The target is GMP synthase (glutamine-hydrolyzing).

Target sequence: MGKRLLYLGNGRKFQSIAKLDDRFEAWGLKVDRYWAYDSQFPETLKGYDGIFLSGSPHGAYEDVPFILREHDLIREAAELEIPMLGICFGSQILASALCGRNQVFRRTSCEIAYKDLPLTEAARTDKLCRDLVDSAYMFVWHNDEVKAAHPDMTILAYSDDCPNHIWRYKDKDIWGIQGHPEVTKAQAIMWFEENRERMTLDGADIDDLKAQAHEAAEAKTMLTRFAELVQNA

Starting minibinder sequence: MEKALELAKRILEKFSDKHVEVKVAIKPNGKFRGVKALIDDTPKDPPYRGPDLEVILNEEDELFMYGSDEESELYKEAKKIGEEVLA

In silico complex, binder last:
């Protein structure tokens, strides 16, 4: 029987370019899609073998109904030992729910670039990161940040501008990735062109981004490792 | 710059009942890059939901809009303001 993944969409449904929910299905998971942005949540977490939390234009520190409800869902999922992976906003709301609302803050400047994210020593034995070599290369675009210092966080990767890019919660199968591991080269180039002015105003040079775009093999490896972990739950 | 700041002013006036954030982008050399207005179509009470529409006027007086359904009143009203500023 196929393992069930709860996919929580934290942004507008039609604005996702990566279609990672479809990729999880192609990798063999049964994906149940809920748009948390529109206050759609499952009645129960029973029967889910993993949870994925997407990006959002929101800040995890906001007192809006879907964000508050998602905090409760995350805490319940952690108590039930359900594996979780959050990207961008999803990483932030995981940190907020599990490590405290003060773990997420608004940056003074946007981090927007392709970056090599050096791996820490802890990454060498981490279930998602251990097959990576020295770094994870991916596109990053965020105005909020998760603080690196917390006793329940193990930092797995960082950038020169953000000390907490990939992290794990305690010894649980719960990870946050601040960047965008889900975007392929082709999707990234389309994303850059379709959002040229927004990204330029956030500090990007679009021609440089397009020149730096390539298949992010390390990012795909982490995503497939999470899918495998859920399959073997 | 002048048209971009006028756009921001008119957006703030038109949507005074909504959460609006205005960002002014300046290049490292001090030259103007553009203005971005982020409009949340949610009433001010209850809390901010994040932007539904992003309106940009850049240093070349080019108007860009991201988000909201193009058929929405929010989109149409913001577009009208942008076009009037550029006229």
């Amino acid at each position: 029987m196929g393992k069930r993944l709860l996919y929580l969409g934290n942004g507008r449904k039609f604005q996702s370019i990566a279609k990672l929910d479809d990729r999880f299905e192609a990798w063999g998971l049964k994906v149940d899609r809920y748009w948390a942005y529109d206050s759609q949540f499952p009645e129960t977490l029973k029967g889910y073998d993993g949870i994925f939390l997407s990006g959002s234009p929101h800040g995890a520190y906001e007192d809006v109904p879907f964000i508050l409800r998602e905090h409760d869902l995350i805490r319940e999922a952690a108590e039930l030992e359900i594996p979780m992976l959050g990207i961008c906003f999803g990483s932030q709301i995981l940190a907020s729910a599990l490590c405290g609302r003060n773990q997420v803050f608004r940056r003074t400047s946007c981090e927007i670039a392709y970056k090599d994210l050096p791996l820490t020593e802890a990454a060498r034995t981490d279930k998602l990161c251990r097959d990576l070599v020295d770094s994870a290369y991916m596109f990053v675009w965020h105005n909020d940040e998760v603080k690196a210092a917390h006793p329940d966080m193990t930092i797995l990767a960082y950038s020169d501008d953000c000390p907490n890019h990939i992290w794990r919660y305690k010894d649980k199968d719960i990870w946050g990735i601040q960047g965008h591991p889900e975007v392929t080269k082709a999707q990234a180039i389309m994303w850059f062109e379709e959002n040229r002015e927004r990204m330029t105003l956030d500090g990007a040079d679009i021609d440089d981004l397009k020149a730096q775009a390539h298949e992010a093999a390390e990012a795909k490896t982490m995503l497939t490792r999470f899918a495998e972990l859920v399959q073997n739950a | 710059m002048e048209k971009a700041l006028e756009l921001a002013k008119r957006i703030l006036e038109k949507f005074s009942d909504k959460h609006v954030e205005v960002k002014v982008a300046i290049k490292p050399n001090g030259k103007f890059r553009g203005v971005k207005a982020l409009i949340d179509d949610t009433p001010k009470d209850p809390p901010y939901r994040g932007p539904d529409l992003e309106v940009i006027l850049n240093e070349e007086d080019e108007l860009f809009m991201y988000g909201s359904d193009e058929e929405s009143e929010l989109y149409k009203e913001a577009k009208k303001i942008g076009e009037e500023v550029l006229a």

Every structure and outcome here comes from comparing computer predictions of the complex, and none is measured.

## Mutant 1

Do E21D, R49S, G50T and I56F make a stronger binder, a weaker one, or no change?

Prediction: Much weaker. In the starting design, Glu21 pairs with target Arg106, Arg49 and Gly50 lie by target His58, and Ile56 rests against target Glu197, Arg198 and Leu201. The mutant cannot be placed reliably, so the start remains the template, the best design so far and the base for new swaps.

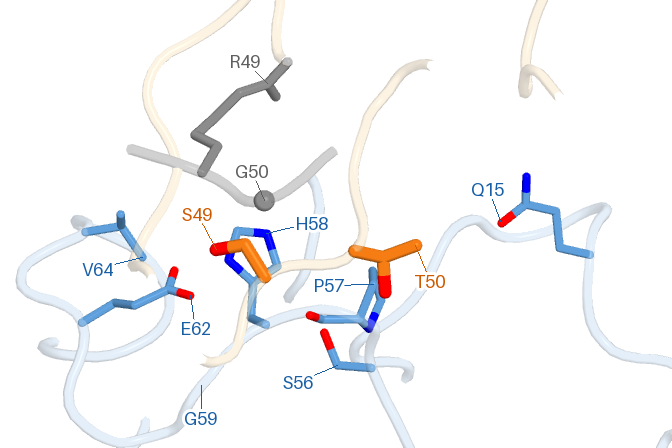
R49S and G50T overlaid near target His58 and Glu62, with old side chains gray, new ones orange and target residues blue. Dashes in these pictures mark polar contacts in a single prediction; only those that persist from model to model count as bonds in the text.

## Mutant 2

Do R33Y and D52M make this binder stickier?

Prediction: No, far less sticky. Binder Arg33 hydrogen-bonds to the backbone of target Thr200, and binder Asp52 forms a salt bridge with target Arg12. Both strand positions lose their charge and become greasier, which may suit these polar partners poorly. No convincing complex emerges, and the template stays.

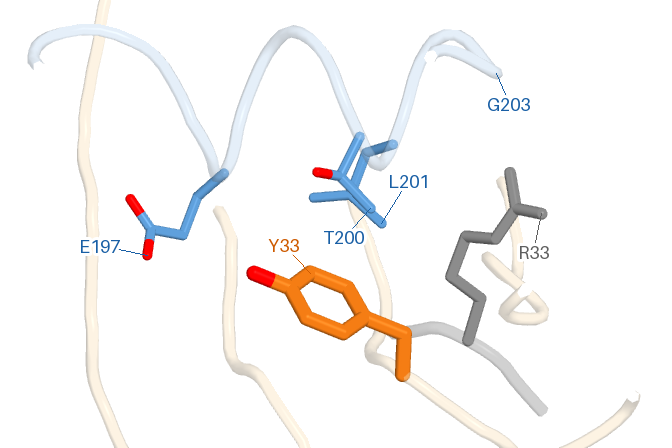
R33Y beside target Glu197, Thr200 and Leu201.

## Mutant 3

Would P47A and I56Y hurt the binder's grip?

Prediction: Yes, severely. The template's loop residue Pro47 leans on target Asp63, while its Ile56 fits against the target helix bearing Leu201. Tyrosine may be too bulky there, though the mutant's placement is too uncertain to tell. Neither swap is kept.

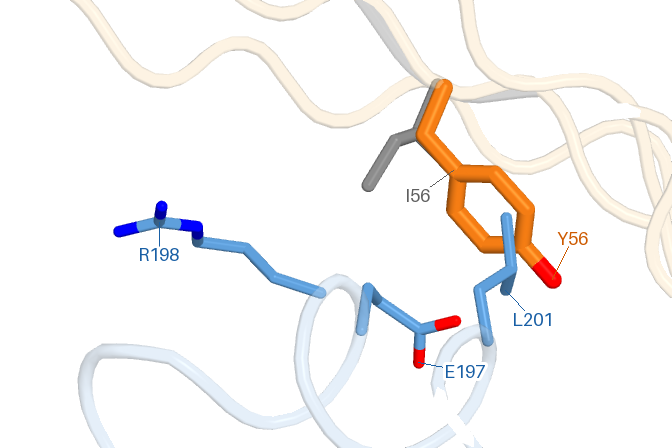
I56Y overlaid near target Glu197, Arg198 and Leu201.

## Mutant 4

Is complex formation favored or disfavored by P47T and F64R?

Prediction: Strongly disfavored. Binder Phe64, on the fourth strand, lies against target Glu197. Arginine could in principle pair with that acid, yet no dependable arrangement appears. Losing the aromatic face, or the loop stiffness of binder Pro47, may outweigh any attraction. The template stands.

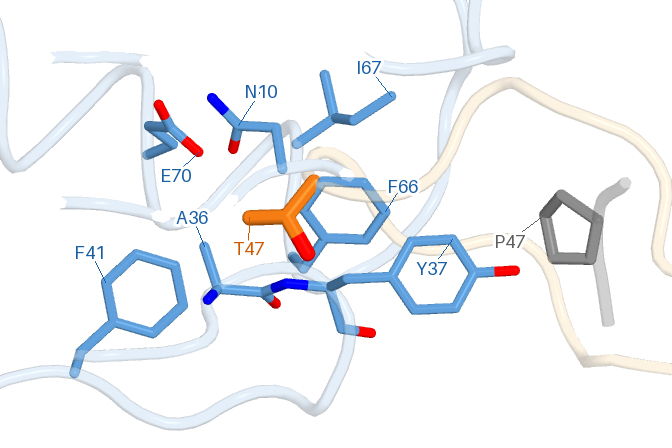
P47T overlaid near target Tyr37, Phe41 and Phe66.

## Mutant 5

Do D52N and L57M render the binder less effective?

Prediction: No, more effective. On the third strand, Asn52 gives up the salt bridge to target Arg12 but still touches it, and adds a hydrogen bond to target Tyr37. Binder position 57 has no lasting target contact before or after.

Nearby, binder Arg49 loses its backbone bond to target His58 and meets target Asp38, while the loop's contacts with target Pro57 and Glu62 drop away. Either swap could explain the gain, and both enter the template.

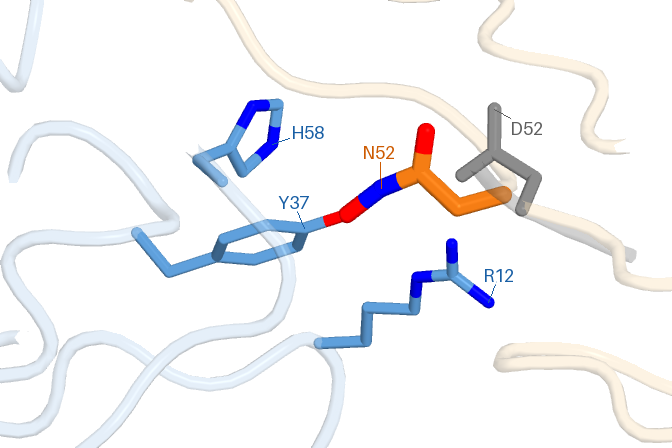
D52N with target Arg12, Tyr37 and His58.

## Mutant 6

Are E21F, R49K, L53F and F64I neutral as far as binding goes?

Prediction: No, highly detrimental. Phenylalanine cannot reproduce binder Glu21's salt bridge with target Arg106. The swaps also alter the side chains facing target Asp38 and Glu197, and enlarge binder Leu53. With no trustworthy complex to inspect, the cause stays open. The template is unchanged.

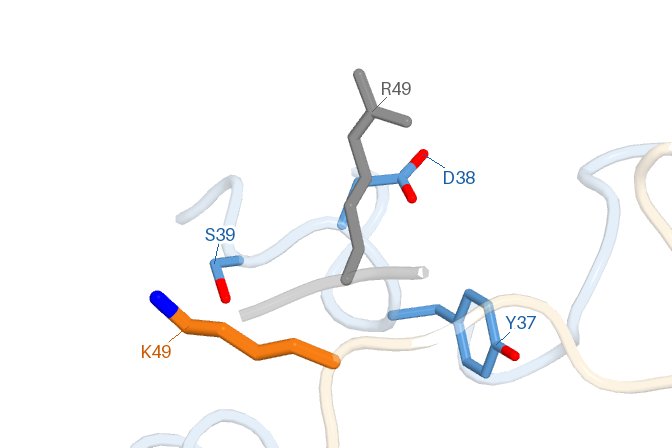
R49K overlaid near target Tyr37, Asp38 and Ser39.

## Mutant 7

Where do K23T, K36R, L53K and D69H belong: stronger binder, weaker binder, or no change?

Prediction: Much weaker binder. Removing binder Lys23 should ease repulsion from target Arg106, and Arg36 keeps the charge facing target Asp202, yet no clear binding mode results. Binder Leu53 and Asp69 lack regular target contacts, so one possibility is that a charge at 53 upsets the fold. All four are dropped.

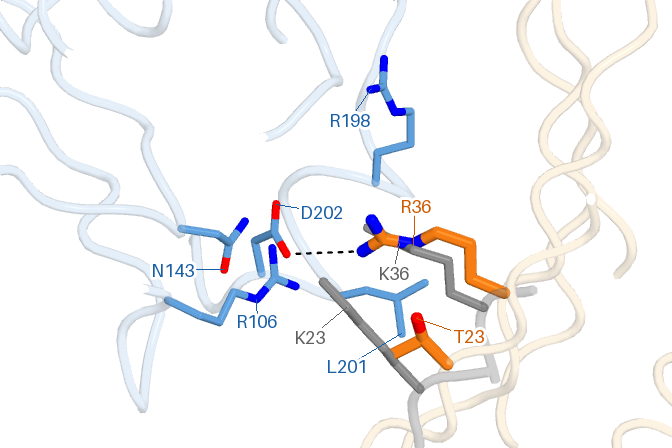
K36R and K23T near target Arg106, Leu201 and Asp202.

## Mutant 8

Is the binder stickier with A25Q, L53S, F64H and Y66S?

Prediction: No, far less sticky. In the template, Ala25, Phe64 and Tyr66 cover target Leu201, Glu197, Asn195 and Arg198. Making this sheet more polar and removing the tyrosine ring plausibly spoils its fit to the target helix. The mutant finds no definite position and is set aside.

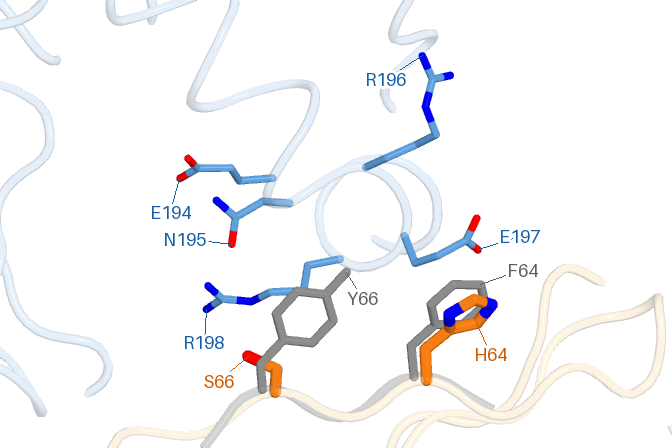
Y66S and F64H overlaid near target Asn195, Glu197 and Arg198.

## Mutant 9

Would K36H, Y48F, F64G and S68V loosen the binder's hold?

Prediction: Yes, they would weaken it. Binder Lys36 lies along target Leu201 and pairs with target Asp202, a double job ill suited to a shorter, mostly neutral histidine. The other swaps alter residues touching target Ser39, Pro65, Glu197 and Arg12. The new contacts are uncertain, and the template stays.

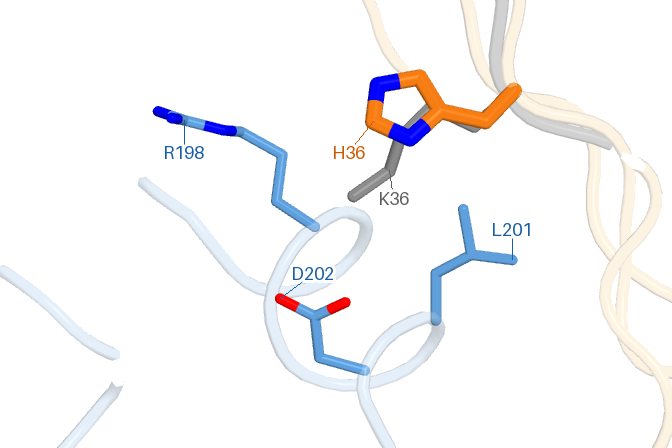
K36H beside target Arg198, Leu201 and Asp202.

## Mutant 10

Do G34M, L53D, N58R and G67W favor or disfavor the complex?

Prediction: They strongly disfavor it. Binder Asn58, which hydrogen-bonds to target Glu197, is replaced, two strand glycines gain large side chains, and a leucine becomes an acid. Any of these might distort the binder's sheet or crowd the interface. No credible docking remains, and nothing carries forward.

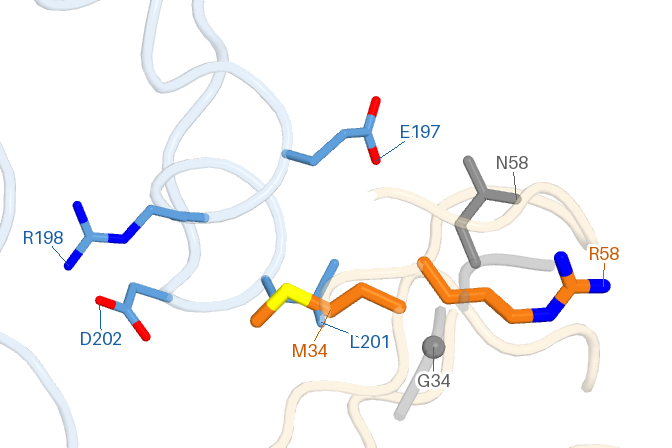
N58R and G34M overlaid near target Glu197 and Leu201.

## Mutant 11

Is the binder less effective with E21D, K36L, P47S and Y66L?

Prediction: Yes, far less effective. The swaps shorten the acid reaching target Arg106, remove the charge paired with target Asp202, and replace the ring against target Asn195 and Arg198. Binder Pro47 only grazes the target in this template. The losses may add up, but the mutant's placement is unresolved. It is discarded.

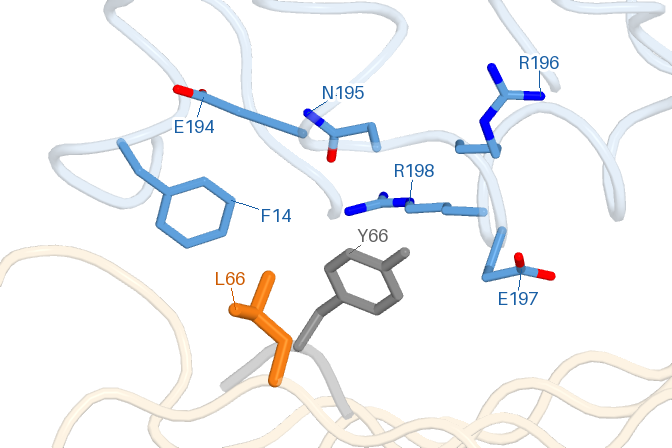
Y66L near target Asn195, Glu197 and Arg198.

## Mutant 12

Is the pair L38Y and R49T a neutral change?

Prediction: Yes, roughly neutral. Binder Tyr38 brushes target His58, whereas leucine had no lasting contact. Binder Thr49 still touches target Asp38 but loses the salt bridge. Meanwhile, target Asp202 switches partners from binder Lys36 to Lys23. The trades appear to balance, and the template is not updated.

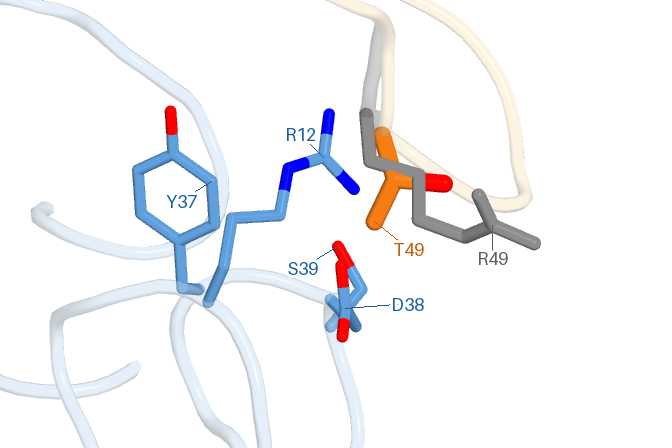
R49T with target Tyr37, Asp38 and Ser39.

## Mutant 13

Which bin fits G34I with L53S: stronger, weaker, or no change?

Prediction: Much weaker. Binder Gly34 just skims target Leu201, so a branched side chain may not fit there. Alternatively, serine may remove support that Leu53 gives the binder's fold. No well-defined complex is available to separate these ideas, and the template holds.

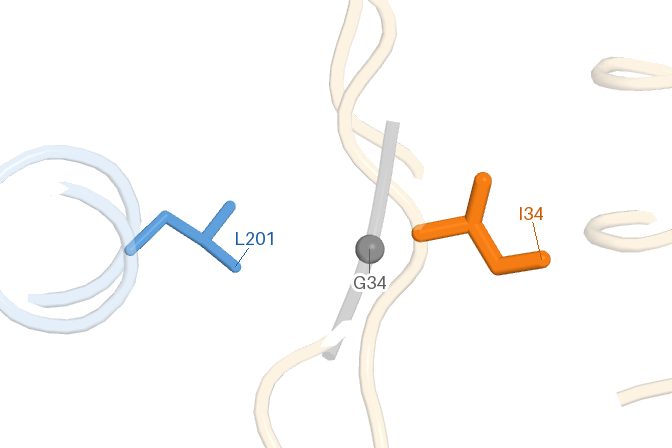
G34I next to target Leu201.

## Mutant 14

Do K36R and R49L make the binder stickier?

Prediction: No, less sticky. Binder Arg36 keeps lysine's contacts with target Leu201 and Asp202 but brings its positive charge close to target Arg198. Binder Leu49 trades the salt bridge with target Asp38 for packing against target Tyr37 and Phe66. Mutant 12 tolerates losing that bridge, so the new repulsion is a reasonable suspect. Neither swap is kept.

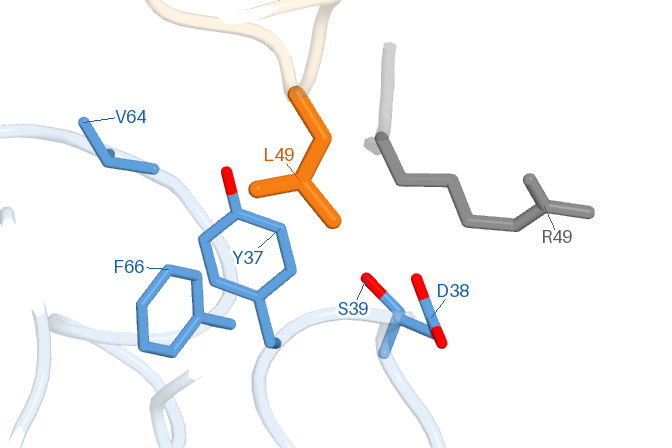
R49L among target Tyr37, Asp38 and Phe66.

## Mutant 15

Would L38Y and Y48R hurt the binder's grip?

Prediction: No, they would improve it. Tyr38, on the second strand, now rests against target Arg106, and aromatic rings often suit arginine's flat, charged end. Binder position 48 leaves target Ser39 and Pro65 and only grazes target Asp63.

The whole binder shifts. Its Lys23 moves away from target Arg106 to pair with target Asp202, its Arg33 exchanges a backbone bond to target Thr200 for a salt bridge with target Glu197, and its Asn52 bonds to the backbone of target Pro57. L38Y brings no net gain in mutant 12, so its value may depend on this shift. Both swaps join the template.

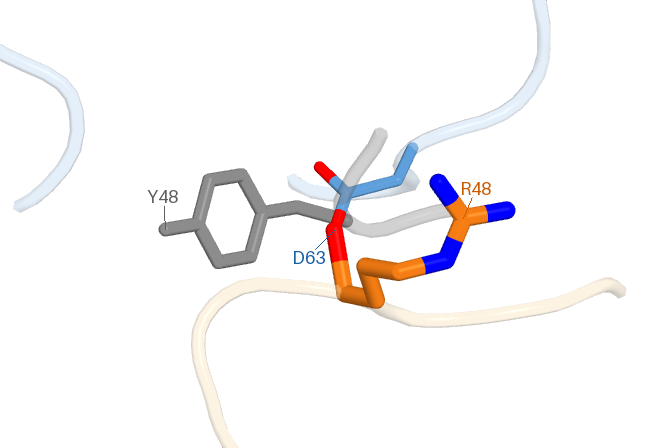
Y48R in an overlay beside target Asp63.

## Mutant 16

Is complex formation favored or disfavored by Y38E and I56K?

Prediction: Strongly disfavored. The new charges look complementary, with glutamate near target Arg106 and lysine near target Glu197. But they replace two packing side chains, and the lysine would also neighbor target Arg198 and Leu201. Shape and nonpolar surface may matter more here. The mutant has no reliable placement, and the template stays.

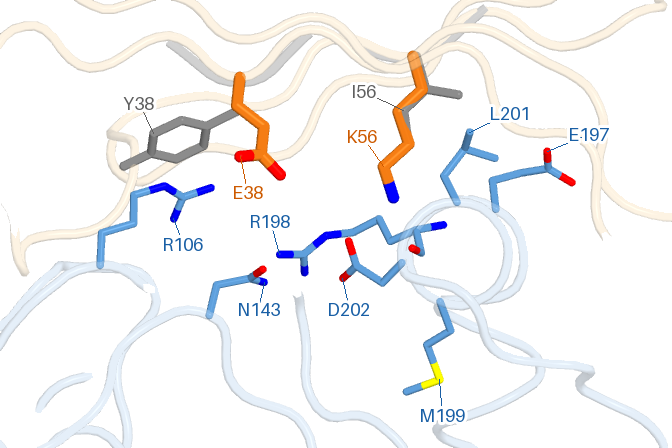
I56K and Y38E overlaid near target Arg106, Glu197, Arg198 and Leu201.

## Mutant 17

Do P46Q, R49T, F64Y and Y75F render the binder less effective?

Prediction: No, more effective. Where binder Arg49 leaned on target Tyr61, Thr49 sits against target Asp63, and their backbones share a hydrogen bond. Binder Tyr64 preserves the ring contact with target Glu197, while binder positions 46 and 75 still make no consistent target contact.

Binder Asp40 gains packing and a hydrogen bond with target Tyr61. The gains apparently outweigh lost contacts with target Pro57 and Tyr37, and binder Arg48's approach to the like charge of target Arg106. No single swap can take the credit, and all four are kept.

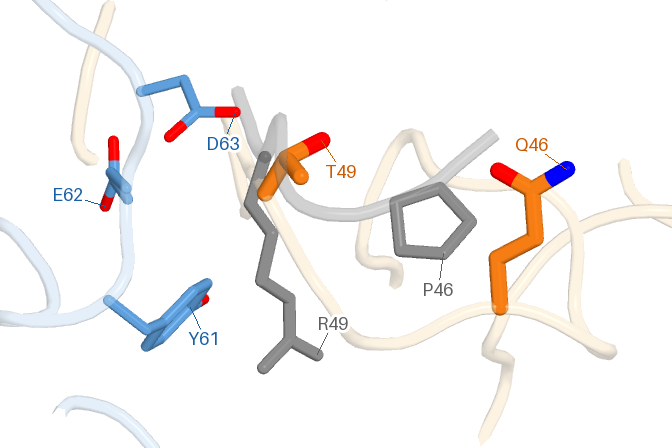
R49T and P46Q with target Tyr61, Glu62 and Asp63.

## Mutant 18

Are E54H and I56M neutral for binding?

Prediction: No, highly detrimental. Histidine would ease binder Glu54's repulsion from target Asp202 but forfeit its salt bridge with target Arg198. Flexible methionine may also fit target Arg198 and Leu201 less snugly than isoleucine. The modelled complex is too uncertain to confirm either idea, and the template stands.

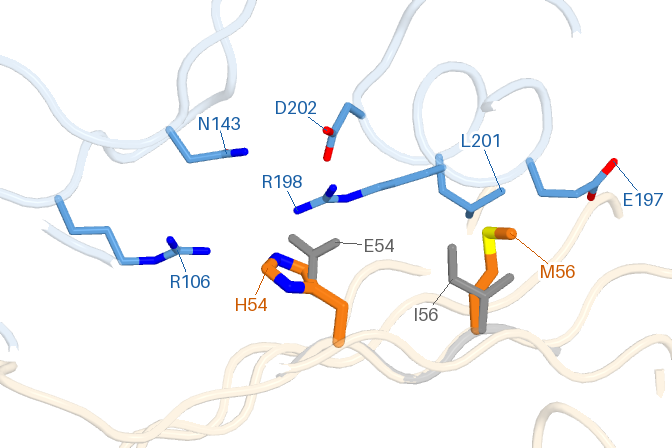
I56M and E54H overlaid near target Arg198, Leu201 and Asp202.

## What this target wants

The best design is mutant 17, which carries L38Y, P46Q, Y48R, R49T, D52N, L57M, F64Y and Y75F. It is predicted to bind far better than the start, with a confidently modelled interface.

Final sequence: MEKALELAKRILEKFSDKHVEVKVAIKPNGKFRGVKAYIDDTPKDQPRTGPNLEVIMNEEDELYMYGSDEESELFKEAKKIGEEVLA

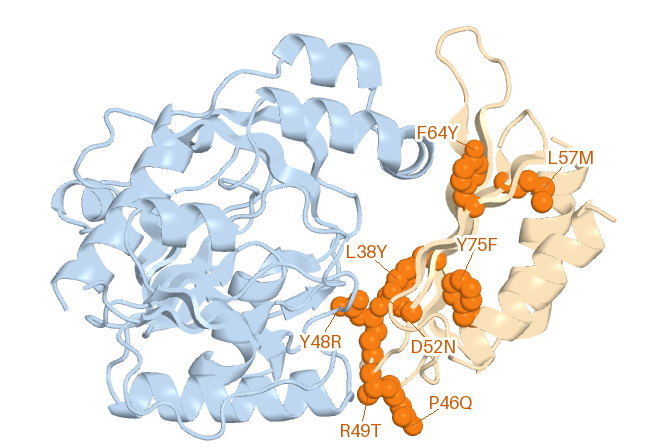
The whole final complex, with the target pale blue, the binder pale orange and side chains that differ from the start as orange spheres.

The predictions favor a binder sheet laid against the target helix around Glu197 to Asp202. Binder Ile56 supplies compact, branched packing, with aromatic rings nearby at 64 and 66. Polar partners surround them: binder Arg33 and Asn58 for target Glu197, binder Glu54 for target Arg198, and binder Lys36 for target Asp202. Target Arg106 is best met by both an acid and a ring, binder Glu21 and Tyr38.

Toward the target's loops, the predictions favor small hydrogen-bonding residues and allow more rearrangement. Binder Asp40, Thr49, Asn52 and Ser68 engage target His58 and Tyr61 to Asp63, while binder Arg48 and Glu70 pair with target Asp144 and Arg12, respectively.

Because swaps always come in groups, the cautions are inferences. The predictions argue against replacing binder Ile56, Glu21, Lys36 or Glu54, giving up the six-membered rings at 64 and 66, or adding bulk at Gly34. Every mutant that changes binder Pro47 or Leu53 also fares badly, so even residues with little target contact may be worth preserving. Finally, they give no support for trading a well-packed side chain for a charge simply because an opposite charge lies nearby.